The target is a Cyanovirin-N domain-containing protein from Rhizoctonia solani.

Target sequence: MRFTTIVTLSFITAAFGAPFAKRQEQLNGNVLFCTERDFAGVCARTPPTDGGCKGLNDIFNRNISSFQIEPEGAFVCVLWSDANCQGSNPGGWIRASIADLSVINFENTASSYQCKSA

Starting antibody Fv, numbered sequentially along each chain: VH: EVQLVESGGGLVQPGGSLRLSCAASGFDFRHSFMNWVRQAPGKGLEWVGQIMRIGNSWTTHYAESVKGRFTISRDDSKNSLYLQMNSLKTEDTAVYYCARLGGVPPNGMGYWGQGTTVTVSS VL: DIVMTQTPLSLSVTPGQPASISCKSSQSLLRYYEFTYLNWVLQKPGQSPQRLIYEASRRASGVPDRFSGSGSGTDFTLKISRVEAEDVGVYYCMQSFLTVTFGQGTKLEIK

Here is the predicted structure of the unmutated complex.
Amino acid sequence: MRFTTIVTLSFITAAFGAPFAKRQEQLNGNVLFCTERDFAGVCARTPPTDGGCKGLNDIFNRNISSFQIEPEGAFVCVLWSDANCQGSNPGGWIRASIADLSVINFENTASSYQCKSA
Amino acid sequence: EVQLVESGGGLVQPGGSLRLSCAASGFDFRHSFMNWVRQAPGKGLEWVGQIMRIGNSWTTHYAESVKGRFTISRDDSKNSLYLQMNSLKTEDTAVYYCARLGGVPPNGMGYWGQGTTVTVSS
Amino acid sequence: DIVMTQTPLSLSVTPGQPASISCKSSQSLLRYYEFTYLNWVLQKPGQSPQRLIYEASRRASGVPDRFSGSGSGTDFTLKISRVEAEDVGVYYCMQSFLTVTFGQGTKLEIK
Repeated sequence: MRFTTIVTLSFITAAFGAPFAKRQEQLNGNVLFCTERDFAGVCARTPPTDGGCKGLNDIFNRNISSFQIEPEGAFVCVLWSDANCQGSNPGGWIRASIADLSVINFENTASSYQCKSA
Repeated sequence: EVQLVESGGGLVQPGGSLRLSCAASGFDFRHSFMNWVRQAPGKGLEWVGQIMRIGNSWTTHYAESVKGRFTISRDDSKNSLYLQMNSLKTEDTAVYYCARLGGVPPNGMGYWGQGTTVTVSS
Repeated sequence: DIVMTQTPLSLSVTPGQPASISCKSSQSLLRYYEFTYLNWVLQKPGQSPQRLIYEASRRASGVPDRFSGSGSGTDFTLKISRVEAEDVGVYYCMQSFLTVTFGQGTKLEIK
């Protein structure tokens, strides 16, 4: 059984644009992302910054299939199809574990991500 | 429960061929990177190769010692990984493991089969 | 290719005493995102290998807390705070970013 992310729909305006790419405080906790579903393959784990855009580079660029916030509920994140938190996104904030990004139509799609305090 | 079961080992002459199989269960094999690792008698572990997904394509990589002679393939309908070994040499004598070496708990982590023995001898 | 060098290659330890194994990689294993692609694997006699430590310092499920890993970049250490009889076997460090490389192995024996 896979945990399904409870998507809280924020009424998203253009507030997620480039101005939030400036230096931000590091959030408590980590994002974990892996090239395969179920957190297999090549993985990375790193603390995000509050409001800061982070690139998915090298093997991870348009090549992740699972994404997790550790611990659950520590913060929320959004995945972006293009670098610098541009392009399309899956339409909601990720709050927990998505073992299979295809369930939100974003497997092997994300080039960047951005997180914020919940 | 993750299980990996190798088969197909045996005695073969130098220059011969052999095909190893690895039956997988207890995880989503269809989207998992897989590895072959071998261990010659009395020696350490040696990575043989892997099959991994990059974008929407499966890609293989091989240790230099086997490149051009060994081929990794998979059959997702049978949850099976294969190692085709051609032009075998006596130094290919080893126990061969299939392994899932990447990822993090609980579903991605190091899992190894019990191994199958290949003996290349005249 | 990345070369993984372990020292010592053999270790004989009195039960209850500590043990320490060093691993050095020819290239940094701290790659992107502050993730370290260094693992420790134990092969007990007559058994398949099993993963002990991932990300240099995180214990795999079911691994006793007497095992600890440390280090970053190119220099890594596995410590066993009190060696027990079931700890005998060969310990390998393993890098696993894209391709995989094992160290030579360190054989741990009980005196």

All structures here are predicted, and every binding outcome is computed from them rather than measured.

In the first trial, light F35→D with light E55→L likely disfavors complex formation, and by a wide margin. In the starting design, light F35 in CDR-L1 lies against target C43, A44 and R45, while light E55 in CDR-L2 forms a salt bridge with that arginine. The variant cannot be placed reliably on the target. Losing either the ring or the charge pair could be responsible. The starting design remains the template, the best design so far, on which each trial builds.

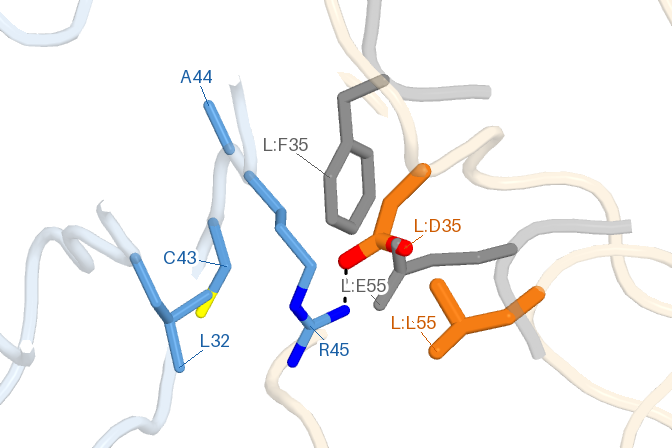
Light F35→D and E55→L beside target C43, A44 and R45, with old side chains in gray, new ones in orange and target residues in blue. Each close-up shows one of several predicted models, with close polar atoms joined by dashes; the text goes by what most predictions agree on, which may be fewer bonds.

The second trial models heavy F33→Y with heavy V104→W, and the pair appears to impair binding severely. Heavy F33 in CDR-H1 rests against target T35, E36, G41 and V42, and heavy V104 in CDR-H3 against target L32 and C43. No dependable pose emerges for the variant. Both mutations add bulk, so crowding is plausible at either site.

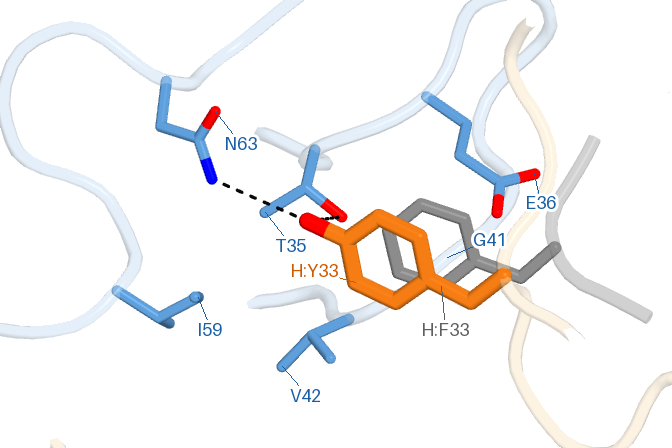
Heavy F33→Y near target T35, E36, G41 and V42.

The third trial concerns heavy G102→T with light F35→Y: predicted binding improves. Heavy G102 in CDR-H3 only grazes target G41, whereas threonine hydrogen-bonds to its backbone. Light Y35 keeps the ring's packing against target C43, A44 and R45, although light F97 loses contact with target I59. The new hydrogen bond is an attractive explanation, but neither mutation is tested alone. Both enter the template.

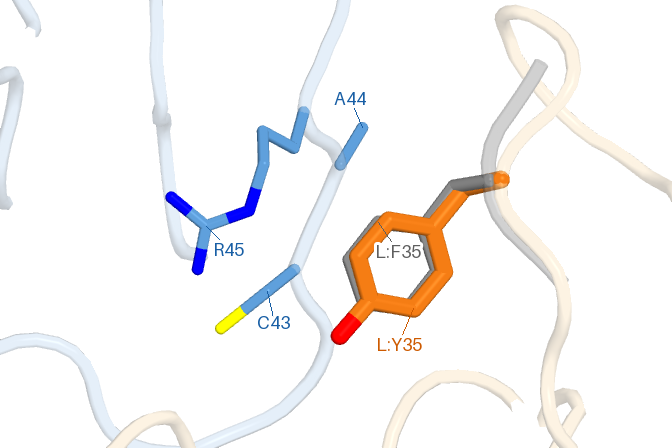
Light F35→Y beside target C43, A44 and R45.

Due to heavy R100→N and light R58→A in the fourth trial, the modeled interaction is badly undermined. In the template, heavy R100 in CDR-H3 forms a salt bridge with target E36, and light R58 in CDR-L2 lies against target R45 despite their like charges. The shorter, neutral replacements would presumably give up these contacts, but the variant's pose is too uncertain to tell. The template stands.

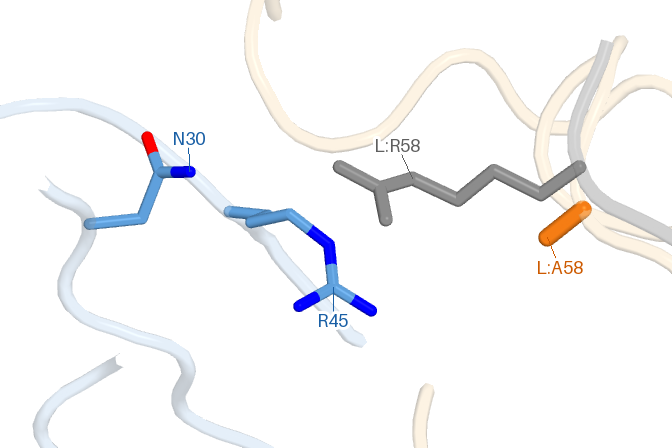
Light R58→A, laid onto the earlier design's pose, with target N30 and R45.

The fifth trial evaluates heavy S32→T with light R58→K, and the result is predicted to be a looser binder than the template. Heavy position 32 in CDR-H1 merely brushes target E36 either way, and lysine keeps both the packing and the like charge beside target R45. Elsewhere, heavy H31 gains a hydrogen bond to target R37 and heavy R100 loses its salt bridge. Contacts at the mutated sites do not explain the decline.

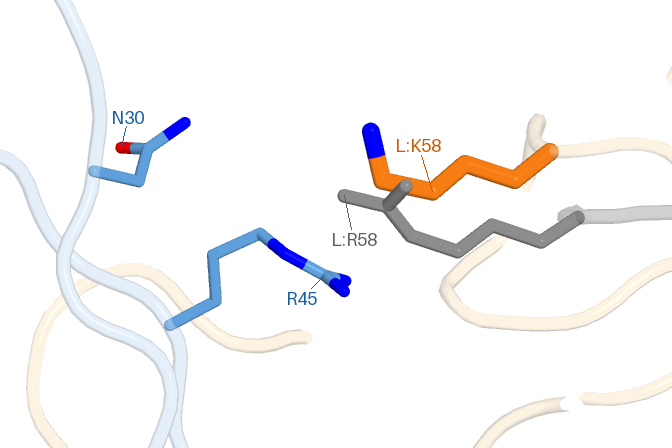
Light R58→K near target N30 and R45.

Once light Y33→I is made in the sixth trial, the computed interaction is greatly weakened. This CDR-L1 tyrosine nestles among target F33, A44, T46 and F60 and hydrogen-bonds to the backbone of target G55 and N57. With isoleucine, no trustworthy pose is found. Hydrophobicity alone seems insufficient where a broad ring with a polar tip can supply both packing and hydrogen bonding.

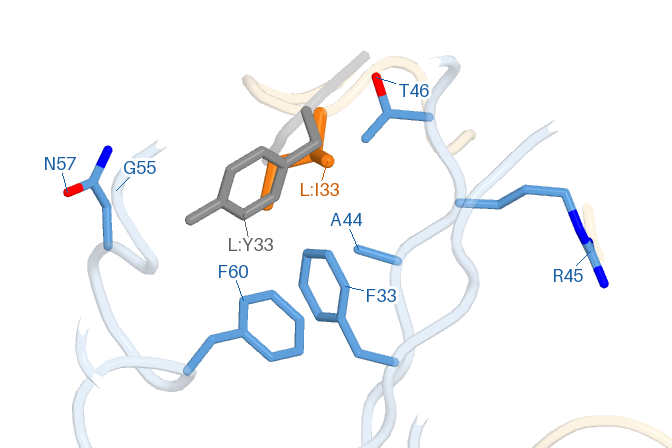
Light Y33→I among target F33, A44, T46, G55, N57 and F60.

In the seventh trial, heavy G103→N likely disfavors complex formation. The CDR-H3 glycine pairs backbone to backbone with target G41. Asparagine preserves that bond, adds one to the backbone of target F39 and touches target C43. However, heavy T102 trades its hydrogen bond for packing, heavy V104 leaves target L32, and heavy D28 loses a salt bridge with target R37. The local gains apparently come at the expense of the surrounding fit.

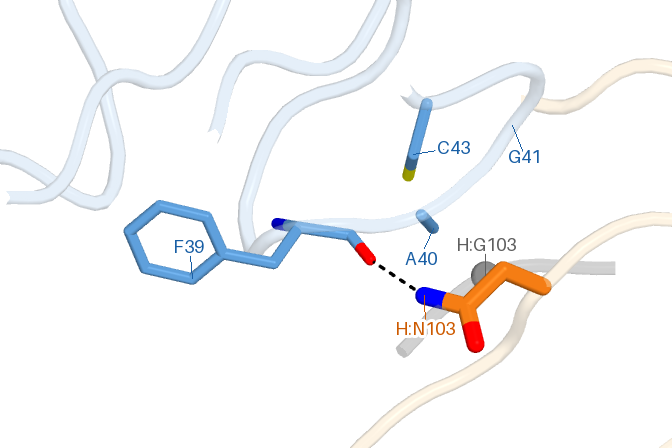
Heavy G103→N with target F39, A40, G41 and C43.

What is modeled in the eighth trial is light Y37→T, and it appears to impair binding. The CDR-L1 tyrosine hydrogen-bonds to the backbone of target C43, while threonine, probably too short to reach, makes no lasting contact. The heavy chain also loses interactions with target T35, E36 and N63, suggesting that the effect spreads across the interface.

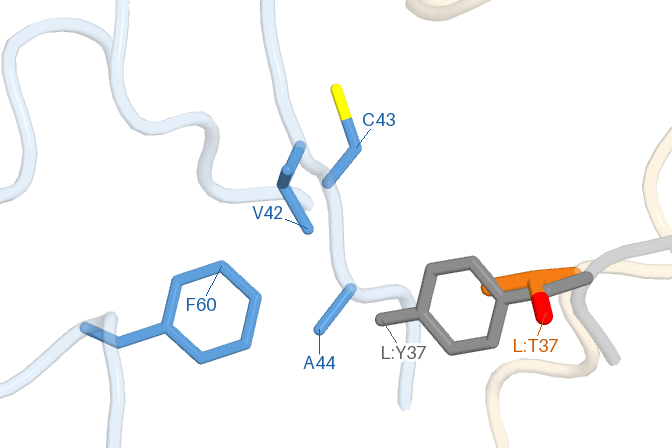
Light Y37→T near target V42, C43, A44 and F60.

The ninth trial concerns light Y32→V with light Y33→R: predicted binding worsens. Light position 32 exchanges packing against target D58 for target A44 and F60, part of the surface that light Y33 covered. The arginine retains none of that tyrosine's contacts and brings a positive charge near target K54. This fits a need for light Y33, although the valine may share the blame.

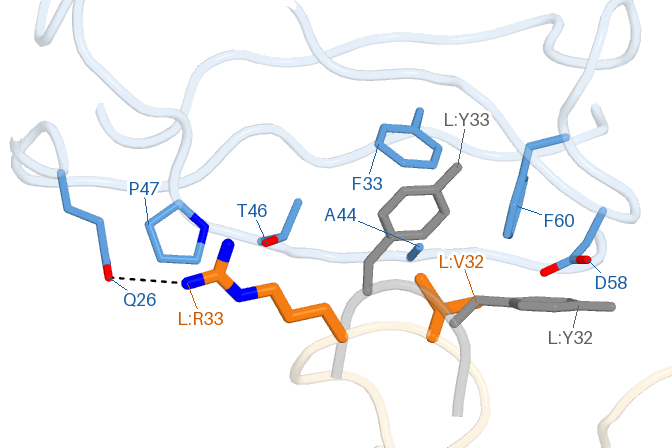
Light Y32→V and Y33→R with target F33, A44, T46, D58 and F60.

Due to light E55→S in the tenth trial, the predicted interaction is severely undermined. Glutamate both lies against target R45 and pairs with its charge. Serine is short and neutral, and the variant has no reliable pose. Because this mutation is made alone, it points to the acidic side chain as an important anchor.

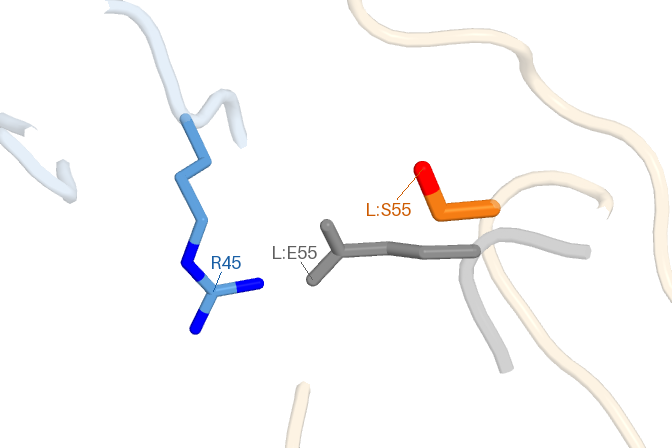
Light E55→S beside target R45.

The eleventh trial evaluates light R58→Q, and the variant is expected to bind far more loosely than the template. Glutamine removes the like charge beside target R45, but it also loses steady contact with the target, and heavy F33 parts from target V42. Arginines can stack against one another, and that packing may outweigh the repulsion, particularly with light E55 nearby to offset the charge.

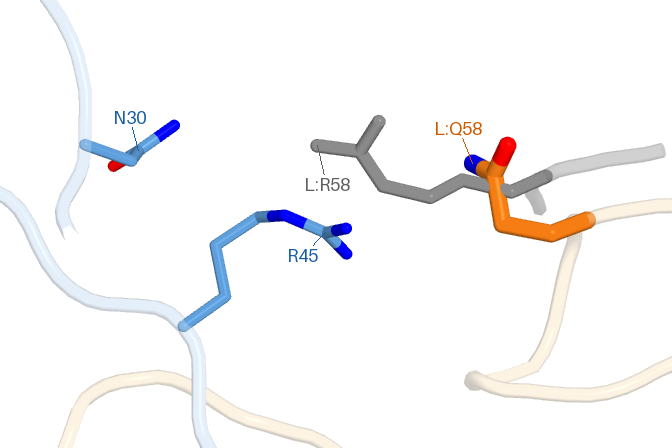
Light R58→Q with target N30 and R45.

Once light Y35→D is made in the twelfth trial, the modeled interaction is much weaker. Aspartate still touches target A44 and R45 and even hydrogen-bonds to the arginine's backbone. Yet it loses target C43, and the salt bridge from heavy R100 disappears. An acid beside an arginine does not guarantee a charge pair, and this surface seems better served by an aromatic ring.

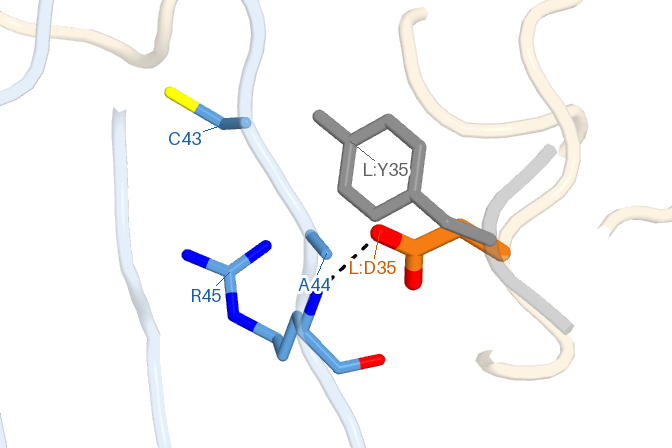
Light Y35→D beside target C43, A44 and R45.

In the thirteenth trial, light Y32→H with light R58→E likely disfavors complex formation. Histidine scarcely reaches target D58, against which the tyrosine rested. Glutamate, although opposite in charge to target R45, keeps no stable contact where the arginine packed. Either loss could account for the result, and the template is still the design from the third trial.

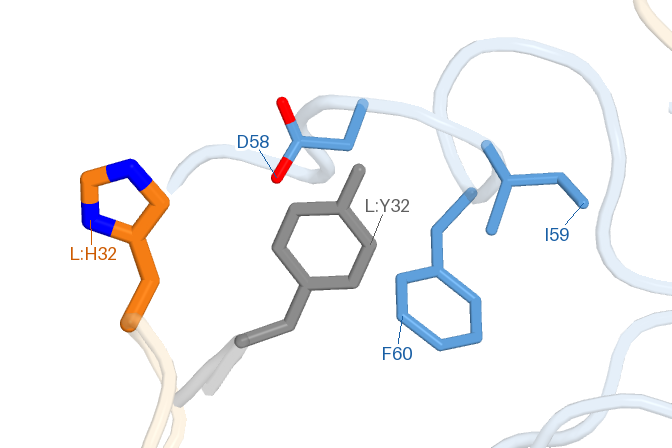
Light Y32→H near target D58, I59 and F60.

The fourteenth trial models heavy F33→G, which appears to enhance binding. The ring's packing against target T35, E36, G41 and V42 vanishes, while the backbone hydrogen bond to target E36 survives and heavy H31 gains a hydrogen bond to target R37. Other changes look unfavorable: heavy R53, heavy R100 and light L98 lose interactions with target N63, E36 and I59, respectively, and heavy D28 approaches the like charge of target D38. The contacts alone do not explain the gain, though removing bulk may let the loop settle more comfortably. The mutation joins the template.

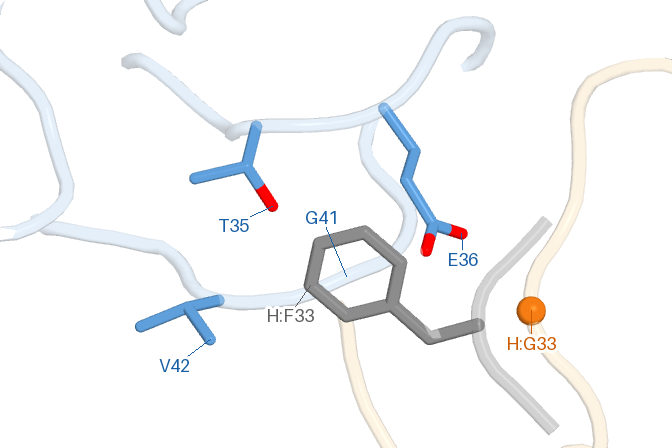
Heavy F33→G with target T35, E36, G41 and V42.

The fifteenth trial concerns heavy H31→T: predicted binding worsens sharply. The CDR-H1 histidine both touches target R37 and hydrogen-bonds to it, whereas threonine retains only the packing. Heavy D28 is no longer close to target D38, but that relief does not compensate. Histidine's reach and hydrogen-bonding geometry probably matter here.

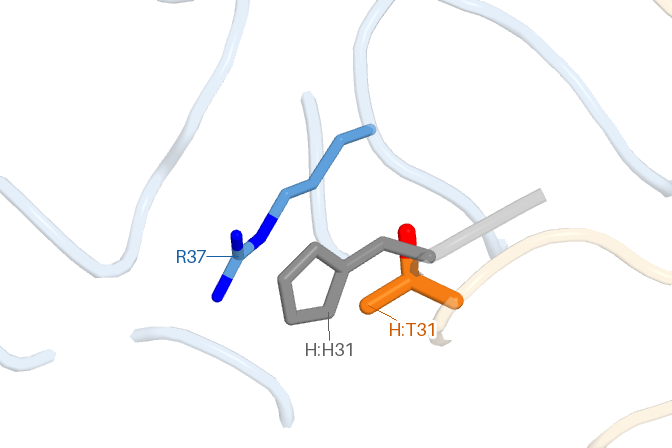
Heavy H31→T beside target R37.

Due to heavy G55→H and light R58→W in the sixteenth trial, the computed interaction is undermined. In CDR-H2, the glycine backbone hydrogen-bonds to target N63 and N108. Histidine keeps the bond to target N63 and adds packing there, but loses target N108. Tryptophan lies against target R45 without a like charge, and light L98 regains target I59. The lost hydrogen bond may be the cost, but the mutations' effects cannot be separated, and neither is kept.

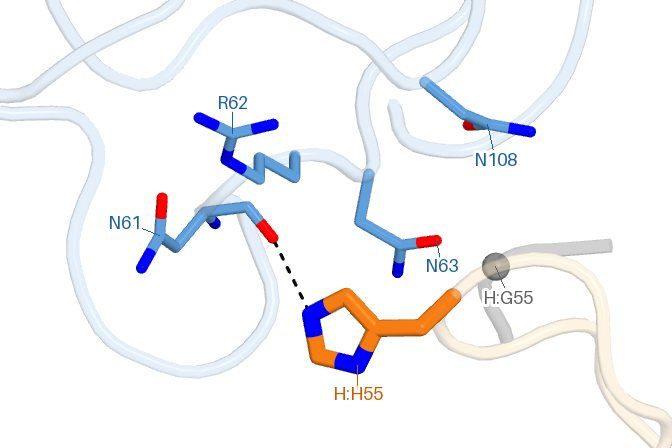
Heavy G55→H near target N61, R62, N63 and N108.

Once heavy T102→R is made in the seventeenth trial, the predicted interaction is strengthened. Arginine gives up threonine's hydrogen bond to target G41 but extends the packing to target V42. Heavy G108 gains a backbone-to-backbone bond with target D38, and light L98 contacts target I59. No salt bridge appears, so the benefit may come from the long side chain's packing and a better-seated CDR-H3. The mutation is kept.

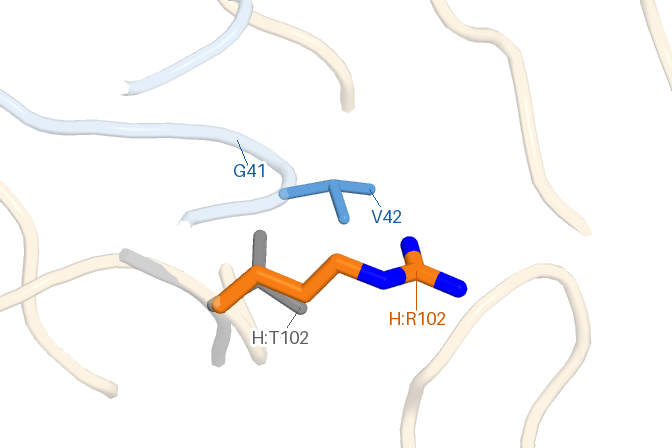
Heavy T102→R beside target G41 and V42.

The best design overall carries heavy F33→G, heavy G102→R (by way of threonine) and light F35→Y. It is predicted to bind far better than the starting design, with a confidently modeled interface.

Final sequence: VH: EVQLVESGGGLVQPGGSLRLSCAASGFDFRHSGMNWVRQAPGKGLEWVGQIMRIGNSWTTHYAESVKGRFTISRDDSKNSLYLQMNSLKTEDTAVYYCARLRGVPPNGMGYWGQGTTVTVSS VL: DIVMTQTPLSLSVTPGQPASISCKSSQSLLRYYEYTYLNWVLQKPGQSPQRLIYEASRRASGVPDRFSGSGSGTDFTLKISRVEAEDVGVYYCMQSFLTVTFGQGTKLEIK

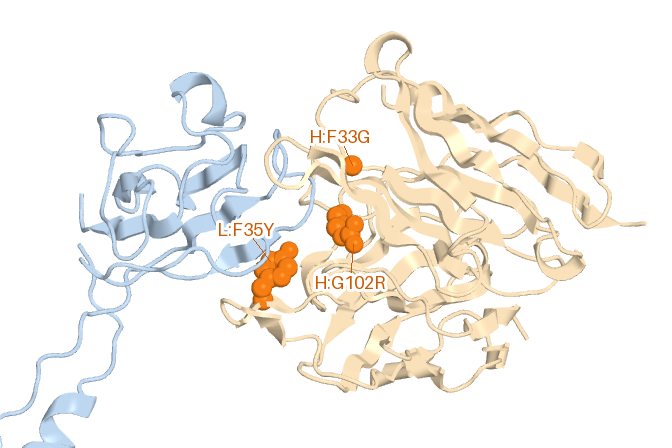
The whole final complex, with the target in pale blue, the binder in pale orange and side chains that differ from the start as orange spheres.

On the light chain, the predictions favor aromatic residues along target C43 to T46: tyrosine at 33 for packing and hydrogen bonds, a ring at 35, and tyrosine at 37 to reach the target backbone. Around target R45 they favor both light E55, for its salt bridge, and light R58, despite its like charge.

On the heavy chain, they favor histidine at 31 against target R37, glycine at 33, and arginine at 102 over target G41 and V42. Heavy G103 is preferred to asparagine, and heavy G55 and V104 and light Y32 are reasonable to retain, though they are changed only in paired mutations. The predictions argue against shrinking the light-chain aromatics, removing the acid that pairs with target R45, and judging a mutation only by its charge or by the contacts it adds locally.